Fitting a minibinder to a Hydra helicase

A protein surface that mixes greasy side chains, charges and exposed backbone poses an awkward chemical problem. A binder has to cover the hydrophobic parts while offering partners to any polar groups it takes away from water. The site here, a patch of helices and loops on the ATP-dependent RNA helicase DHX8-like isoform X1 from Hydra vulgaris, is such a surface. Every structure and outcome below comes from computer prediction, and no binding was measured.

The target sequence: MEELRQLEFLSLLSKVCTELENHLKINDKTLAEFIIMLASKSKTVKGFKSQLYKNGAEFPDSLILNLHRLTKHLHPVCPSKREVSVLY

The starting binder, 89 residues long: SPKNKKKAKKLLKKMKKKAEKAFKNKPKGTTLEFETKNGKVFANKSADGGVVIMHMANPNKGKAFLDLSEEELEEIEKKFDKAIKKLLQ

Each mutant is compared with the parent sequence, meaning the best design so far. Changes always refer to the binder.

The first mutant combines T31Y, M56Y and L66Y, and the calculation strongly disfavors it. In the parent sequence, Thr31 on the first strand grazes the target's Ile26, Met56 on the third strand lies against its Thr30, Leu31 and Phe34, and Leu66 in a loop rests on its Tyr53 and Lys54. With the tyrosines in, the binder has no reliable placement. Their bulk may be the trouble, but no single change can be blamed.

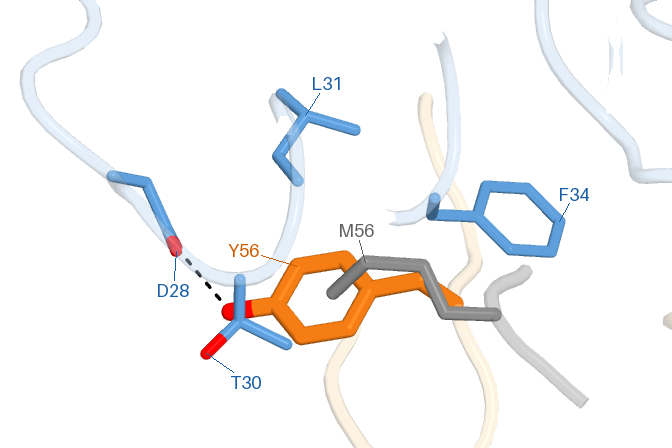
M56Y near the target's Asp28, Thr30, Leu31 and Phe34, with the old side chain in gray, the new one in orange and target residues in blue. Throughout, dashed lines are the polar contacts of just the one model drawn; a bond that most other predictions lack is treated as absent in the text.

With A47V and L66V, both in loops, predicted binding is weaker. Val47 keeps the alanine's backbone hydrogen bond to the target's His23 and its contacts with His23 and Lys25. The shorter Val66 still holds the target's Lys54 but no longer reaches Tyr53, and the binder's Ser46 comes off the target's Leu24.

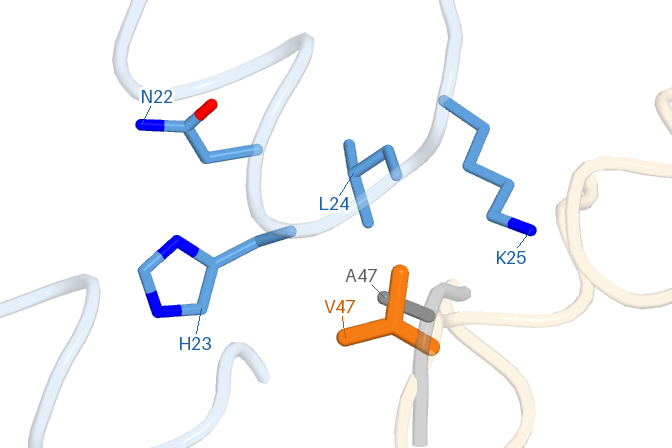
A47V beside the target's Asn22, His23, Leu24 and Lys25.

L66I alone also comes out behind in the prediction. Like valine, isoleucine keeps the backbone hydrogen bond and packing with the target's Lys54 while losing Tyr53. Both branch right next to the backbone, whereas leucine branches one carbon farther out, which probably helps it meet the ring.

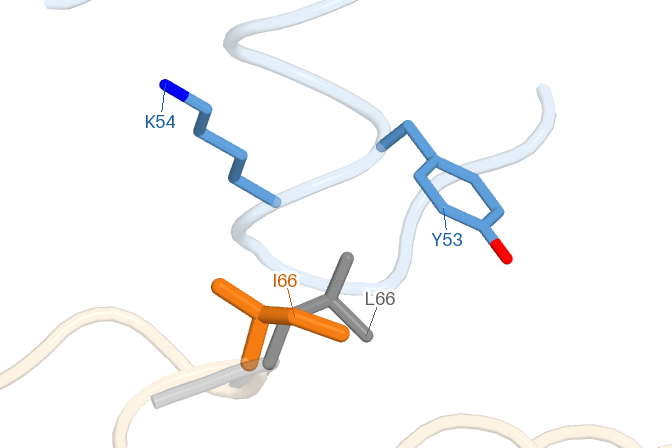
L66I with the target's Tyr53 and Lys54.

K9A, in the first helix, is disfavored by the calculation. Lys9 lies against the target's Tyr53, which alanine hardly reaches, and new contacts from the binder's Phe42 and Asn44 to the target's Ile26 do not make up the difference. Lysine's long hydrocarbon stem seems useful as cover for this aromatic ring.

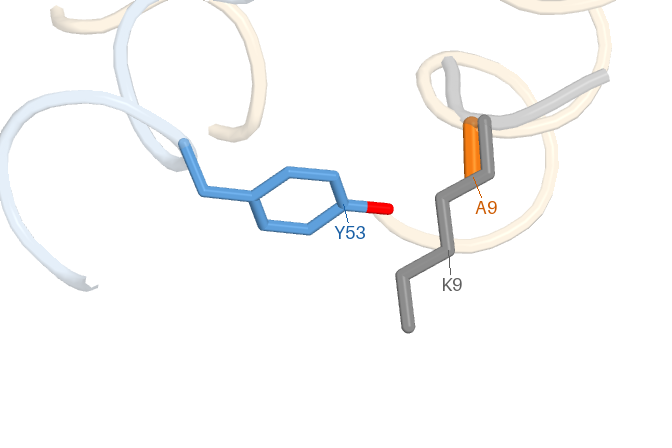
K9A next to the target's Tyr53.

Pairing N44Q with V52L makes predicted binding much weaker. Asn44, on the second strand, touches the target's Leu24 and hydrogen bonds to its backbone, while Val52, on the third, sits against Leu24 and Phe59. Each change adds a carbon, and the model can no longer settle on a complex. Crowding around the target's Leu24 is a possible cause.

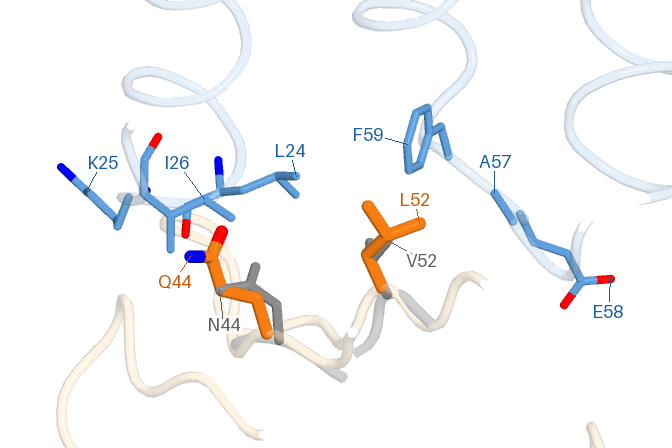
V52L and N44Q, laid onto the earlier design's pose, near the target's Leu24, Ile26 and Phe59.

A mutant carrying M54F, M56Y and A64G falls far behind in the prediction, with no dependable docking. The flexible methionines of the third strand had covered the target's Thr30, Leu31, Phe34 and Ala57, and the loop residue Ala64 had touched its Lys54. Rigid rings may fit poorly here, though glycine could also loosen the loop.

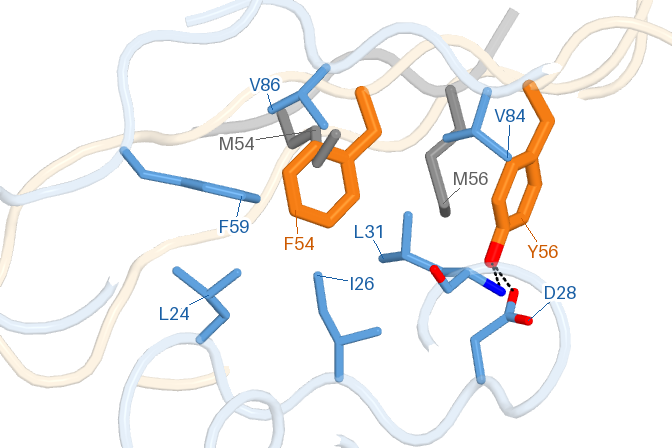
M54F and M56Y with the target's Leu24, Ile26, Asp28, Leu31 and Phe59.

The calculation also strongly disfavors F42M with A57L. Phe42, on the second strand, normally leans on the target's Leu31, and the binder's Ala57, on the third, just brushes the target's Phe34 and Asn55. The mutant's position is too uncertain to show whether the lost ring or the added bulk matters more.

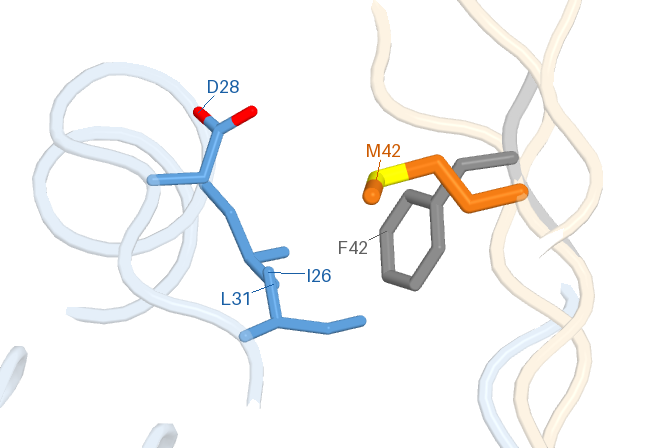
F42M near the target's Ile26, Asp28 and Leu31.

For G29T, predicted binding is far weaker, and no trustworthy arrangement emerges. Gly29, on the first strand, only skims the target's Leu24, Lys25 and Ile26, so its contacts explain little. Threonine may not have room, or the fold may need a backbone shape that glycine adopts more easily.

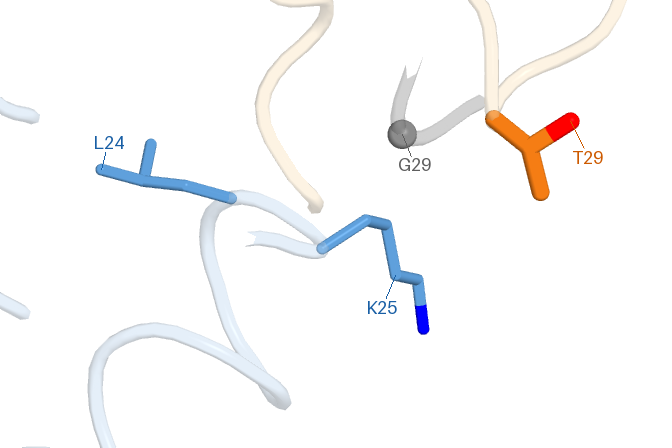
G29T beside the target's Leu24 and Lys25.

S46A, M54I and H55N together come out ahead in the prediction. On the third strand, Ile54 keeps the methionine's contacts with the target's Phe34 and Ala57 and adds Leu31 and Phe59. The binder's new Asn55 retains the backbone pairing with the target's Asn55 and gains a further hydrogen bond to it. On the second strand, Ala46 touches the target's Leu24 more lightly than serine did, while Phe42 picks up Ile26. Fuller hydrophobic packing and the added bond are plausible reasons, though the credit is shared. This mutant becomes the parent sequence.

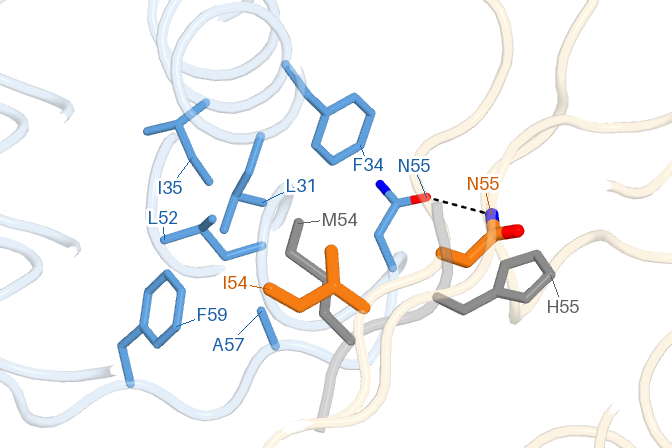
M54I and H55N among the target's Leu31, Phe34, Asn55, Ala57 and Phe59.

K16V, in the first helix, is heavily disfavored by the calculation. Lys16 forms a salt bridge with the target's Glu58, whereas the short, uncharged valine makes no lasting contact. The binder's Ala47 also slips off the target's Lys25, although Asn44 gains Ile26. The lost charge pair may contribute, as may valine's poor fit in helices.

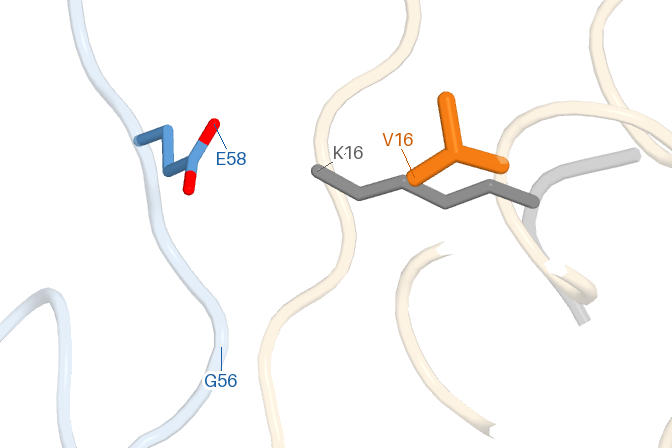
K16V with the target's Gly56 and Glu58.

Predicted binding drops sharply with I53Q and L66V. Ile53, on the third strand, pairs backbone to backbone with the target's Ala57. Glutamine instead packs against Glu58 and Phe59 and bonds to their backbone, and the binder shifts. Among its new contacts is a salt bridge from Lys40 to the target's Asp28. However, the binder's Val52 leaves the target's Leu24 and Phe59, Ile54 leaves Leu31, and Val66 again misses Tyr53. The polar gains appear to be a poor trade for that packing.

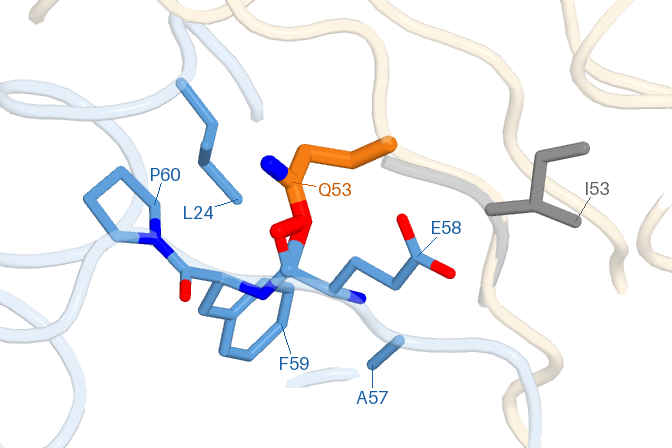
I53Q, with the old binder laid onto the new pose, near the target's Ala57, Glu58, Phe59 and Pro60.

A47K lands well behind the parent sequence in the prediction. The loop keeps its backbone bond and packing with the target's His23 but loses Lys25, while the binder's Asn44 gains the target's Ile26. A long, positive side chain is probably an uncomfortable neighbor for the target's lysine.

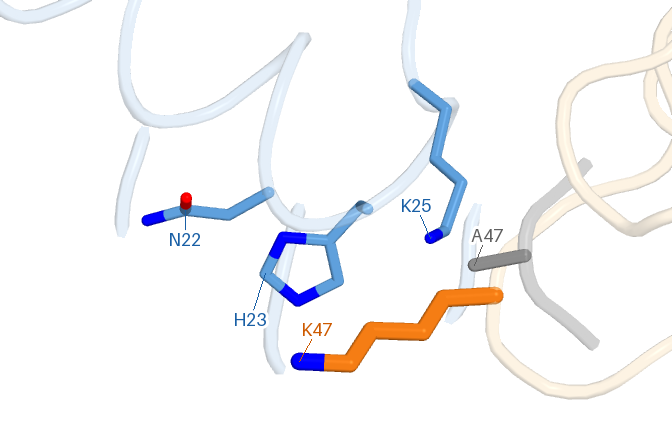
A47K beside the target's Asn22, His23 and Lys25.

With A47Q and M56F, predicted binding is again much weaker, and the model cannot place the binder with confidence. The changes enlarge the alanine next to the target's His23 and Lys25 and put a ring where methionine meets Thr30, Leu31 and Phe34. Either could be responsible, as larger residues have appeared in disfavored mutants at both positions.

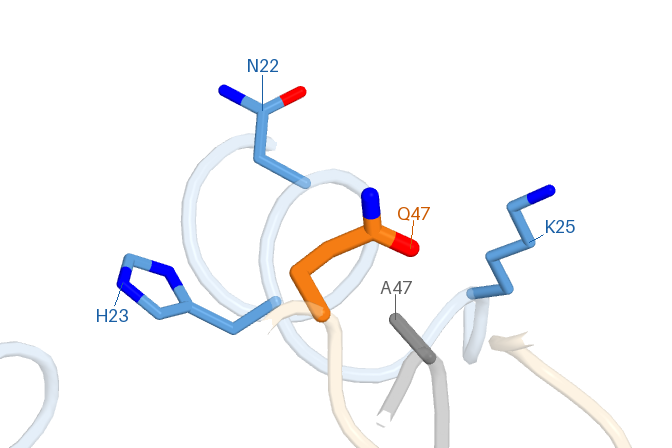
A47Q near the target's Asn22, His23 and Lys25.

N44I is favored by the calculation. It gives up asparagine's hydrogen bond to the backbone of the target's Leu24, but isoleucine packs against both Leu24 and Ile26. The binder's Phe42 moves from the target's Ile26 to Asp28. Covering this greasy pair seems worth more than the bond, and isoleucine is also well suited to a strand. The change joins the parent sequence.

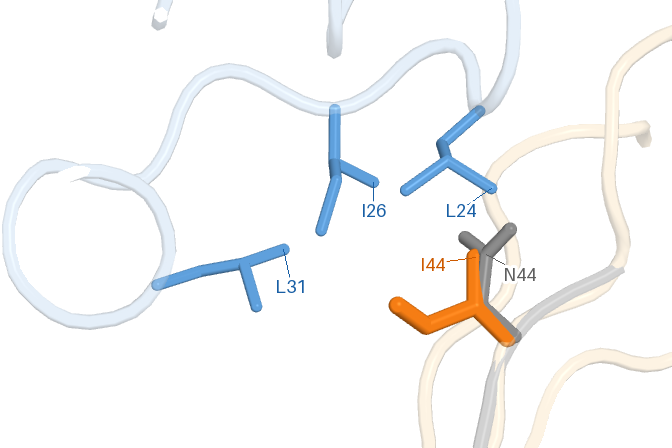
N44I with the target's Leu24, Ile26 and Leu31.

Combining F42Y and M56A gives stronger predicted binding. Tyr42 keeps the ring against the target's Asp28 and Leu31, and its hydroxyl can now hydrogen bond to Asp28. Ala56 lets go of the target's Thr30 and Leu31 but still touches Phe34. The salt bridge from the binder's Lys16 to the target's Glu58 disappears, so it is evidently dispensable in this setting. Giving the aspartate a partner may help, as may the smaller residue at 56, but the effects cannot be separated. Both changes are carried forward.

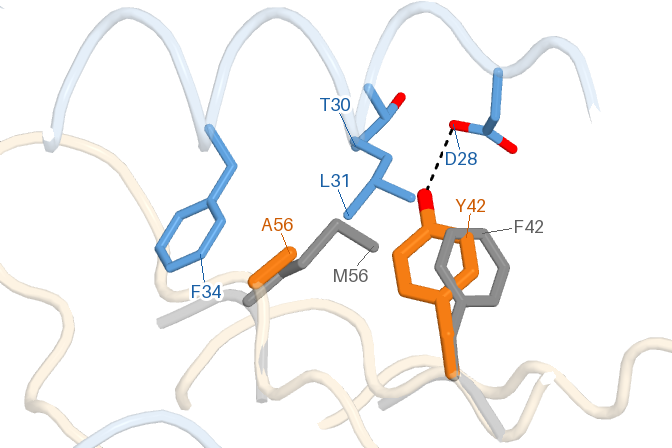
F42Y and M56A near the target's Asp28, Thr30, Leu31 and Phe34.

A64Q comes out far behind in the prediction. Alanine in this loop touches the target's Lys54, and glutamine reaches Asn55 as well. The binder's Lys16 regains its salt bridge and Ala46 settles on the target's Leu24, but Val52 loses Leu24 and the binder's Asn55 stops packing against the target's Asn55. Glutamine may be displacing its neighbors, though the contacts do not fully explain so large an effect.

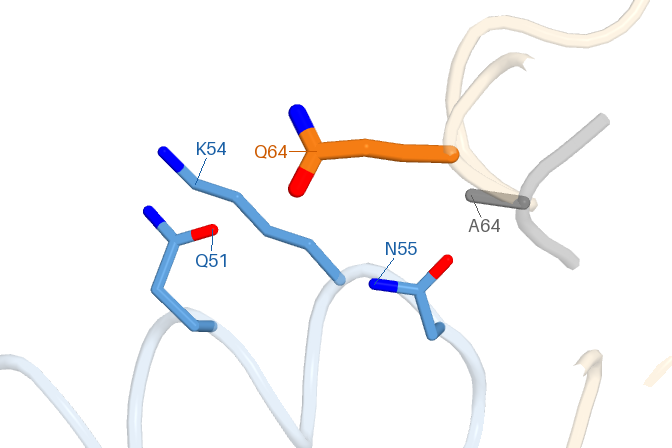
A64Q beside the target's Gln51, Lys54 and Asn55.

The best design overall therefore carries F42Y, N44I, S46A, M54I, H55N and M56A. Its predicted binding is much stronger than that of the starting binder, and its interface is modelled with confidence.

The final sequence: SPKNKKKAKKLLKKMKKKAEKAFKNKPKGTTLEFETKNGKVYAIKAADGGVVIINAANPNKGKAFLDLSEEELEEIEKKFDKAIKKLLQ

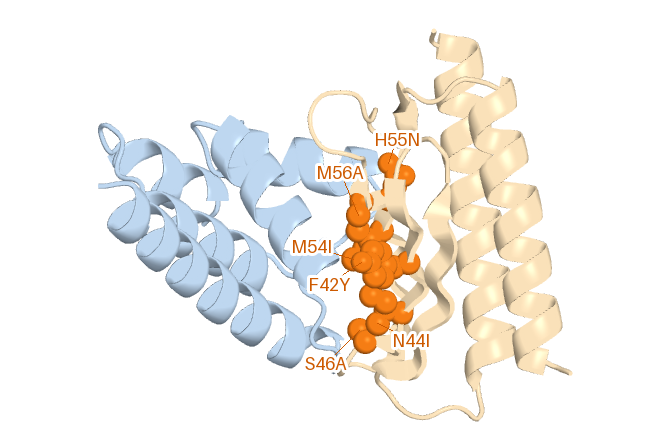
The whole final complex, with the target in pale blue, the binder in pale orange and side chains that differ from the start as orange spheres.

For this target, the predictions favor branched hydrophobic side chains in the middle of the interface. The binder's Ile44, Val52 and Ile54 together cover the target's Leu24, Ile26, Leu31, Ala57 and Phe59. Around them, backbone hydrogen bonds link binder positions 47, 53, 55, 65 and 66 to the target's His23, Ala57, Asn55 and Lys54. The favored polar side chains have a partner within reach, with Tyr42 meeting the target's Asp28 and the binder's Asn55 meeting the target's Asn55, although each arrived alongside other changes.

Toward the edges, the predictions favor keeping Lys9 and Leu66, which are long enough to reach the target's Tyr53, and lysine over valine at 16. They favor small residues elsewhere in the binder: glycine at 29 and alanine at 47, 56 and 64. Aromatic rings at 54 or 56 appear only in strongly disfavored combinations and are best treated with caution. The calculations also argue against a positive charge at 47, isoleucine or valine at 66, and extra polar contacts that come at the expense of the central hydrophobic packing.